Scientist: How does a nanobody grip a surface where lysines and glutamates surround exposed hydrophobic side chains? That is the problem posed by this site on a bacterial DUF3052 domain-containing protein.

The target is: MAGYSGKSLGDKLGLKAGMKVYFKNLPEEVQKELKEHIKEIKIVKTVKGTLDYLHVFEKETKELKKQFPKLVENLAEKGMIWISWPKGSSKVPTDLNENIVREIGLELGIVDVKVCAVSEIWSGLKFYKRKK

The starting binder is: QVQLQESGGGSVQAGGSLTLSCAASGYVFELFTMGWFRQAPGKENEGVAAISSNGDRITYADSVKGRFTISRDNAKDTVYLRMNSLKPEDTAIYYCASLLGFDGGTYDVLYWGQGTQVTVSS

Modelled complex:
Amino acid sequence: MAGYSGKSLGDKLGLKAGMKVYFKNLPEEVQKELKEHIKEIKIVKTVKGTLDYLHVFEKETKELKKQFPKLVENLAEKGMIWISWPKGSSKVPTDLNENIVREIGLELGIVDVKVCAVSEIWSGLKFYKRKK
Amino acid sequence: QVQLQESGGGSVQAGGSLTLSCAASGYVFELFTMGWFRQAPGKENEGVAAISSNGDRITYADSVKGRFTISRDNAKDTVYLRMNSLKPEDTAIYYCASLLGFDGGTYDVLYWGQGTQVTVSS
Repeated sequence: MAGYSGKSLGDKLGLKAGMKVYFKNLPEEVQKELKEHIKEIKIVKTVKGTLDYLHVFEKETKELKKQFPKLVENLAEKGMIWISWPKGSSKVPTDLNENIVREIGLELGIVDVKVCAVSEIWSGLKFYKRKK
Repeated sequence: QVQLQESGGGSVQAGGSLTLSCAASGYVFELFTMGWFRQAPGKENEGVAAISSNGDRITYADSVKGRFTISRDNAKDTVYLRMNSLKPEDTAIYYCASLLGFDGGTYDVLYWGQGTQVTVSS
């Protein structure tokens, strides 16, 4: 049966013990929500090798376009990429929205599968590599 | 494996100064708040200072404010505690810690250091 669906952010985001994980600009409020998972995952400093989970928090389209290809190049076949941007309801300036983030990912050949709130401030869009 | 290793402890006369360092390895240091804690003989562990991941927020215990300075160097994966105007009541084992979040209050400790002794004689 499903466990605590919706109980923890880490479960909602698909973090699992033993994953090799990259974070960029991880907000402190998100860190606190991930405390149960952080001790069980292998956080890496750089986007190198083959990673199970990559999550970047971005505000600007040009910065996202610069980094996203490297995320895809280092994504494991069954791994996931989360891109987060500030919600329209936040006061945080951004030129990103769900449609722009989706378009960039699709142009790189990966597919979006899920959108959700990551915190009061941040939305997230989840991507996987295409399967045949 | 995660390791937090303190250094720079020792004995000093009251009014003296010491600088503690804590070198981190085995995890991504710059993502996390860092703090210094201390435990004097027969007393509870207490927070001394904390510094946010990018260094833009800092807190101190009232007992050390104005005398101690916390800083960090994310390029070297190191946090520091500069201790001036030391008093006998500062005698303790000092621990660095990697913390989850920054809220100026009770912290969830992710990793603890090994500890270094500071002894201040009158």

Colleague: All structures and binding effects here are predicted, with nothing measured in an assay.

Scientist: What comes of mutating the binder's leucine 31 to glycine and aspartate 103 to asparagine?

Colleague: A large predicted loss. Leu31, in CDR1, rests against target Phe23 and makes a backbone hydrogen bond to target Gln31. Asp103, in CDR3, pairs with target Lys32. Removing either the hydrophobic side chain or the charge could be responsible.

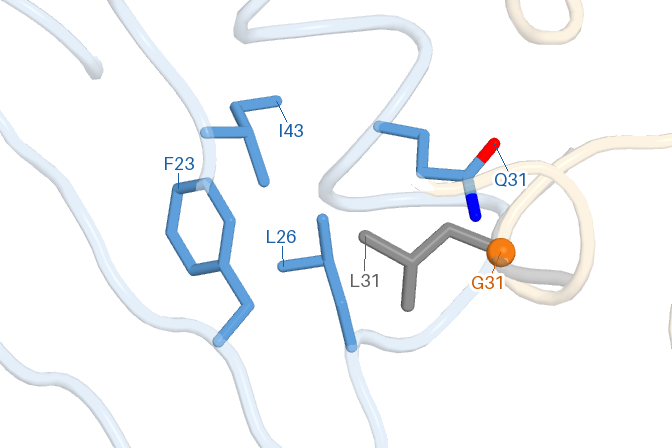
Leucine 31 to glycine, overlaid on the earlier pose, with the old residue gray, the new orange, and target Phe23 and Gln31 blue. Here and below, any dashes link polar atoms that lie close in one sampled model; the description keeps to bonds found in a majority of the models.

Scientist: And leucine 31 to tyrosine with valine 109 to tyrosine?

Colleague: The predicted effect is strongly negative. Val109 has no stable target contact, while tyrosine at 31 may fit poorly beside target Phe23. The variant cannot be placed reliably, so that remains a guess.

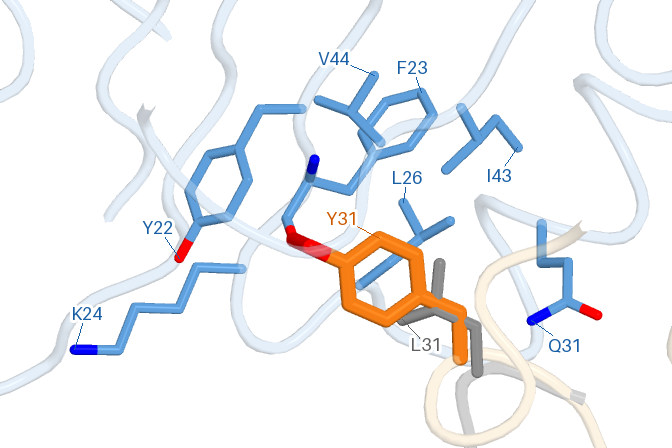
Leucine 31 to tyrosine, near target Phe23, Leu26 and Ile43.

Scientist: Valine 28 to serine, leucine 31 to phenylalanine and phenylalanine 102 to leucine?

Colleague: Together they are expected to reduce affinity sharply. Val28 lies against target Ile43, Val44 and Lys45, and serine offers less nonpolar surface. Phe102 only grazes target Glu28. No single mutation can be blamed.

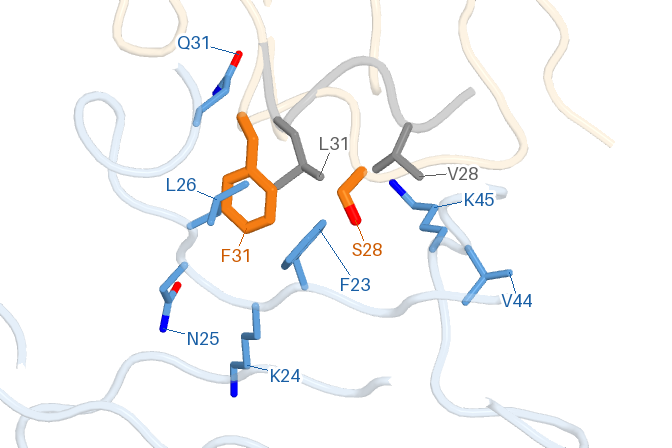
Leucine 31 to phenylalanine and valine 28 to serine, near target Phe23 and Val44.

Scientist: Leucine 31 to threonine, leucine 100 to arginine and aspartate 108 to phenylalanine?

Colleague: A large predicted loss. Leu100 and Asp108 both touch target Lys35, the aspartate forming a salt bridge. Replacing negative charge with positive near that lysine plausibly repels it.

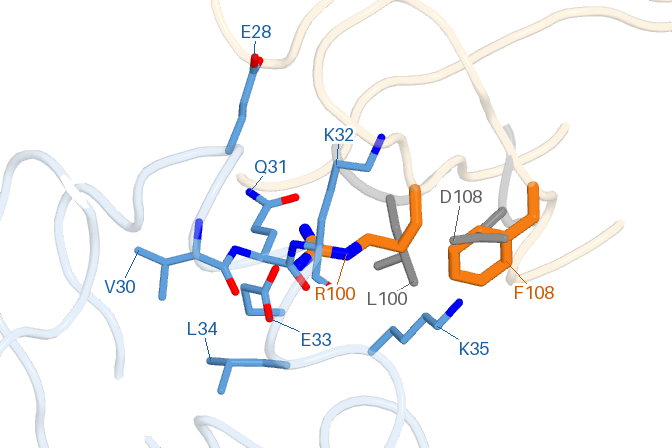
Leucine 100 to arginine and aspartate 108 to phenylalanine, overlaid on the earlier pose near target Lys35.

Scientist: What about valine 28 to threonine and phenylalanine 102 to lysine?

Colleague: The predicted effect is negative. Threonine keeps valine's shape but would bring a hydroxyl toward target Ile43 and Val44, while lysine adds positive charge near a lysine-rich helix. Either might hurt.

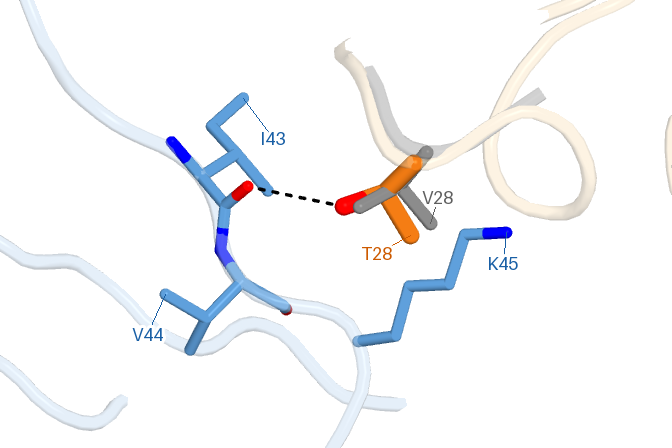
Valine 28 to threonine, beside target Ile43, Val44 and Lys45.

Scientist: Glutamate 30 to isoleucine, asparagine 54 to alanine and aspartate 103 to lysine?

Colleague: This step is expected to reduce affinity greatly. Asn54 has no consistent partner, but Glu30 and Asp103 form salt bridges with target Lys45 and Lys32. Neither replacement can do that, and Lys103 may add repulsion.

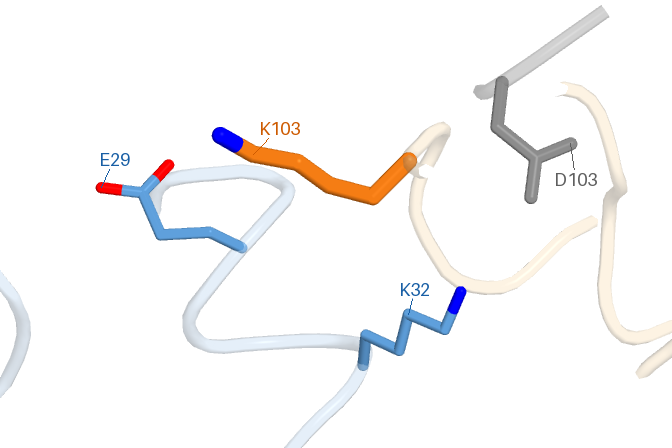
Aspartate 103 to lysine, near target Glu29 and Lys32.

Scientist: Glycine 101 to alanine with aspartate 108 to asparagine?

Colleague: The predicted loss is large. Gly101 skims target Glu28, Gln31 and Lys32. Asparagine lacks the charge Asp108 offers target Lys35, a possible cause, though the new contacts are uncertain.

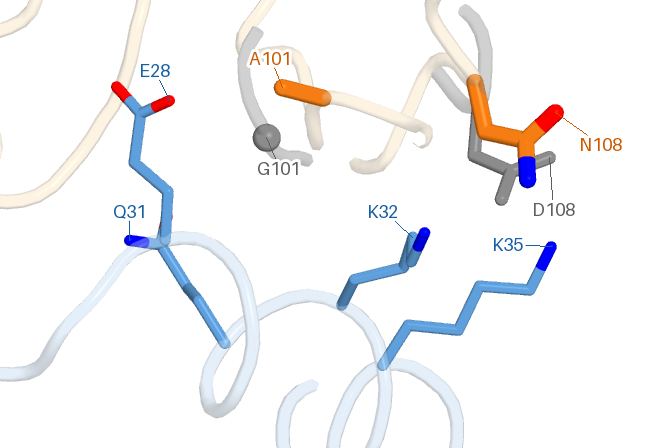
Glycine 101 to alanine and aspartate 108 to asparagine, near target Lys32 and Lys35.

Scientist: Glutamate 30 to glutamine, leucine 31 to isoleucine and leucine 100 to glutamate?

Colleague: A strongly negative predicted effect. The charge facing target Lys45 disappears, and the branching beside target Phe23 changes. Glutamate might pair with target Lys35, but probably replaces leucine's nonpolar packing poorly.

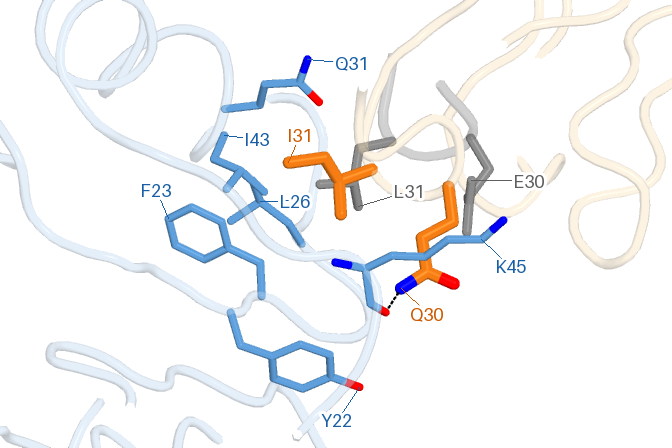
Leucine 31 to isoleucine and glutamate 30 to glutamine, near target Phe23 and Lys45.

Scientist: How about glutamate 30 to tryptophan and leucine 110 to glutamine?

Colleague: They are expected to reduce affinity substantially. Tryptophan cannot keep the salt bridge to target Lys45, and polar glutamine may not reproduce Leu110's fit against target Ile38 and Lys39.

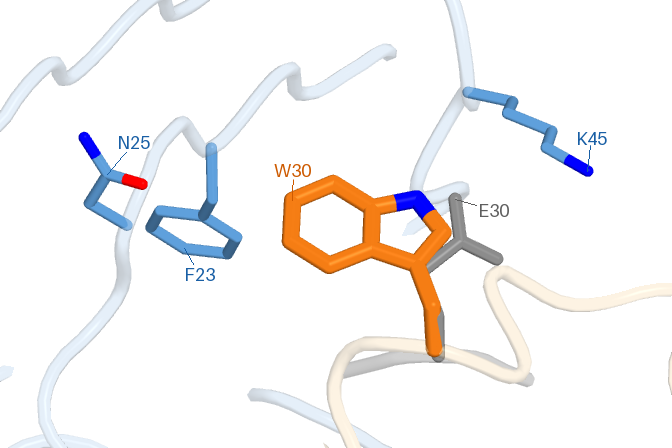
Glutamate 30 to tryptophan, overlaid on the earlier pose near target Phe23 and Lys45.

Scientist: Arginine 57 to methionine, aspartate 103 to glycine and leucine 110 to serine?

Colleague: A large predicted loss, so the start remains the best design so far. Arg57 and Asp103 give up salt bridges to target Glu28 and Lys32, and serine probably covers less of target Ile38.

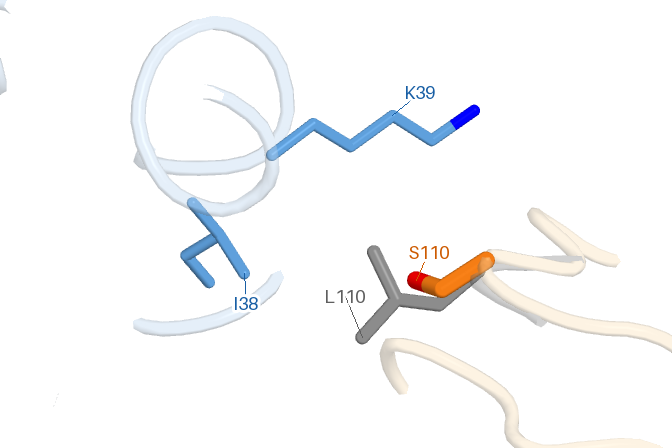
Leucine 110 to serine, overlaid on the earlier pose beside target Ile38 and Lys39.

Scientist: Serine 53 to arginine with leucine 100 to valine?

Colleague: This pair is expected to enhance affinity, and both carry forward. In CDR2, Ser53 hardly reaches target Glu28, whereas the longer Arg53 hydrogen-bonds to the backbone of target Leu26. Val100 touches target Gln31 and Lys32 as well as Lys35.

The loops seem to resettle: binder Arg57, Asp103 and Asp108 lose their salt bridges, while hydrogen bonds appear from Thr33 and Phe102 to target Glu28, and from Val109 to target Lys35.

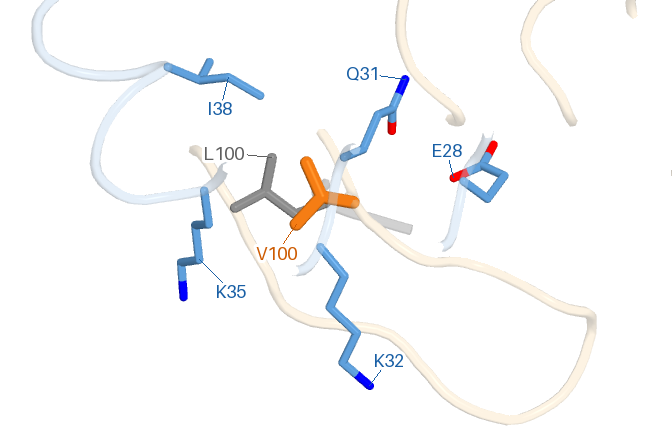
Leucine 100 to valine, beside target Gln31, Lys32 and Lys35.

Scientist: From there, glutamate 30 to aspartate, threonine 33 to glycine and valine 109 to arginine?

Colleague: The predicted effect is about neutral, so they are not kept. Asp30 still pairs with target Lys45, and Arg109 retains the backbone hydrogen bond to target Lys35. Target Glu28 loses its bond to binder Thr33 but gains a salt bridge with Arg53, perhaps an even trade.

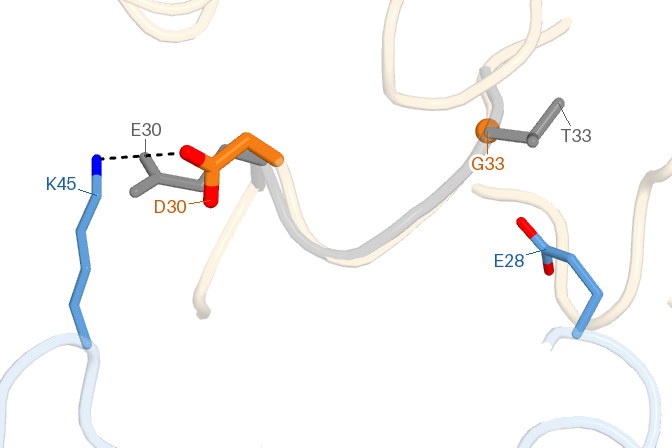
Glutamate 30 to aspartate and threonine 33 to glycine, with target Glu28 and Lys45.

Scientist: Glutamate 30 to glutamine and aspartate 108 to histidine?

Colleague: That brings a large predicted loss. These acids lie against target Lys45 and Lys35, respectively, so removing both probably spoils the charge match.

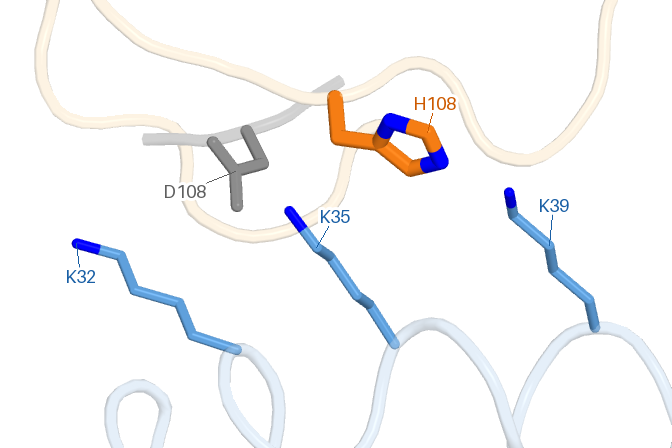
Aspartate 108 to histidine, near target Lys32, Lys35 and Lys39.

Scientist: Glutamate 30 to aspartate, leucine 31 to phenylalanine and threonine 33 to glycine?

Colleague: A predicted gain, and all three join the best design so far. Leu31 by now touches target Leu26 and Ile43. Phe31 also packs against target Phe23, Gln31 and Ile38, keeping the backbone hydrogen bond. Asp30 only brushes target Lys45, and target Glu28 again trades binder Thr33 for Arg53.

Because the other two mutations also appear in the neutral step, the broad aromatic ring is the likeliest contributor. Its earlier appearance in a losing variant suggests that context matters.

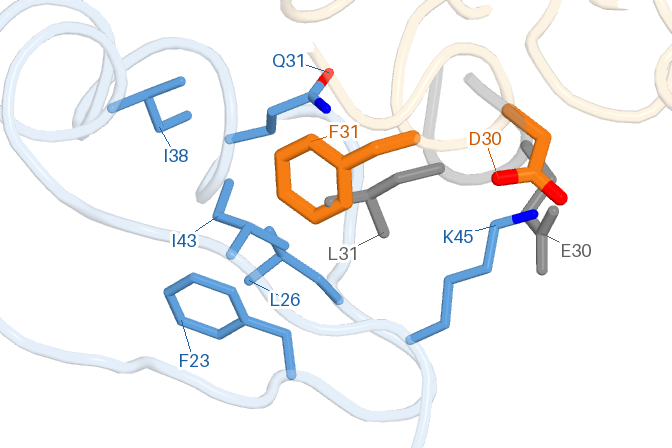
Leucine 31 to phenylalanine and glutamate 30 to aspartate, with target Phe23, Ile38, Ile43 and Lys45.

Scientist: What of phenylalanine 32 to glutamine and arginine 53 to histidine?

Colleague: The predicted effect is strongly negative. Phe32 gives target Ile38 a hydrophobic partner, which glutamine imitates poorly. Histidine, shorter and mostly neutral, probably cannot link target Leu26 and Glu28 as arginine does.

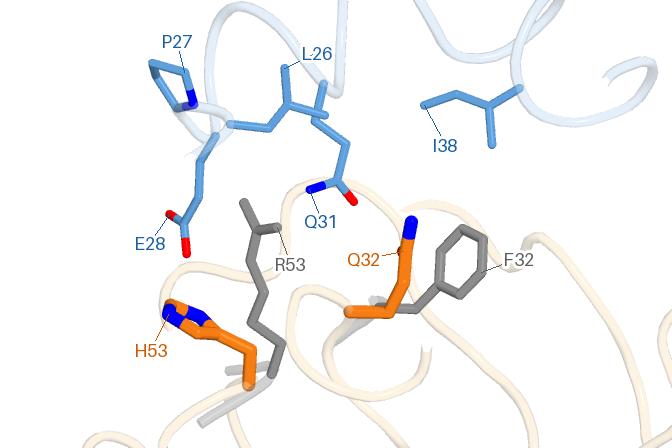
Arginine 53 to histidine and phenylalanine 32 to glutamine, near target Leu26, Glu28 and Ile38.

Scientist: Valine 100 to glutamate with threonine 106 to valine?

Colleague: They are expected to reduce affinity sharply. Val100 nestles against target Gln31 and Lys35, where burying a charge may be costly. Valine at 106 also lacks threonine's hydroxyl for hydrogen bonding to target Lys32.

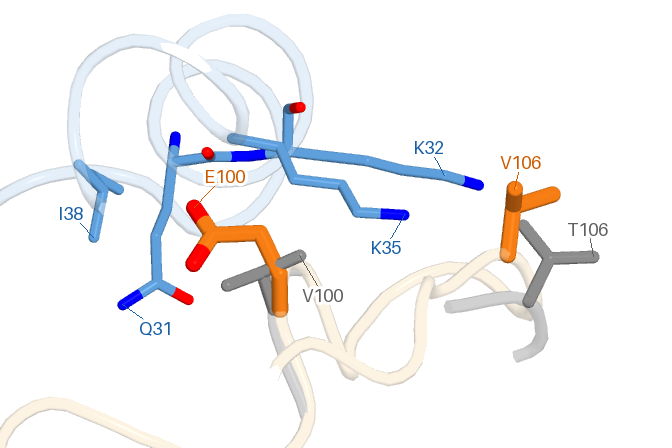
Valine 100 to glutamate and threonine 106 to valine, overlaid on the earlier pose near target Gln31, Lys32 and Lys35.

Scientist: Glycine 101 to tyrosine and leucine 110 to methionine?

Colleague: The predicted effect is positive, and both are kept. Tyr101 lies against target Lys32 and Lys35, whose long hydrocarbon stems can suit a ring. The backbone hydrogen bond to target Gln31 passes from Gly101 to Val100. Met110 keeps leucine's contact with target Lys39 but loses Lys35. Their contributions cannot be separated.

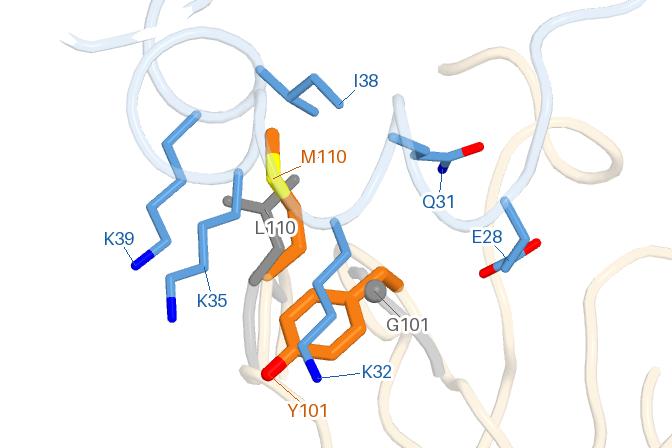
Glycine 101 to tyrosine and leucine 110 to methionine, with the old binder overlaid on the new pose near target Lys32, Lys35 and Lys39.

Scientist: Phenylalanine 31 to leucine and arginine 53 to serine?

Colleague: A large predicted loss. Restoring these starting residues removes the ring from the target's hydrophobic patch, along with arginine's bonds to target Leu26, Glu28 and Gln31. At least one of those features apparently matters greatly.

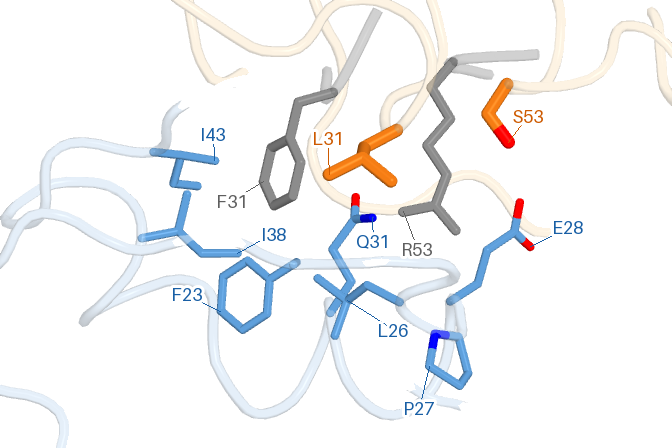
Phenylalanine 31 to leucine and arginine 53 to serine, near target Phe23, Leu26 and Glu28.

Scientist: Which design comes out best overall?

Colleague: The one carrying Asp30, Phe31, Gly33, Arg53, Val100, Tyr101 and Met110. It shows a large predicted gain over the start, with a confidently modelled interface.

Its sequence is: QVQLQESGGGSVQAGGSLTLSCAASGYVFDFFGMGWFRQAPGKENEGVAAISRNGDRITYADSVKGRFTISRDNAKDTVYLRMNSLKPEDTAIYYCASLVYFDGGTYDVMYWGQGTQVTVSS

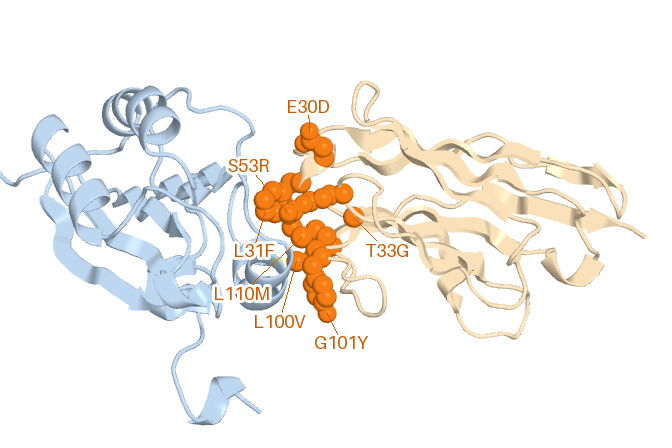
The whole final complex, with the target pale blue, the binder pale orange and the mutated side chains as orange spheres.

Scientist: So what does this target want from a binder?

Colleague: The predictions favor a hydrophobic CDR1: Phe31 against target Phe23, Leu26, Ile38 and Ile43, supported by Val28 and Phe32. They favor long, positive Arg53 reaching target Glu28, and compact Val100 with aromatic Tyr101 along the target's lysines. Around these, binder acids at 30, 103 and 108 pair with target Lys45, Lys32 and Lys39, and a nonpolar residue at 110 adds packing.

They disfavor removing those acids, putting a charge at 100, shortening Arg53, or making 28, 31, 32 or 110 more polar. Since every step combines mutations, each of these preferences remains an inference.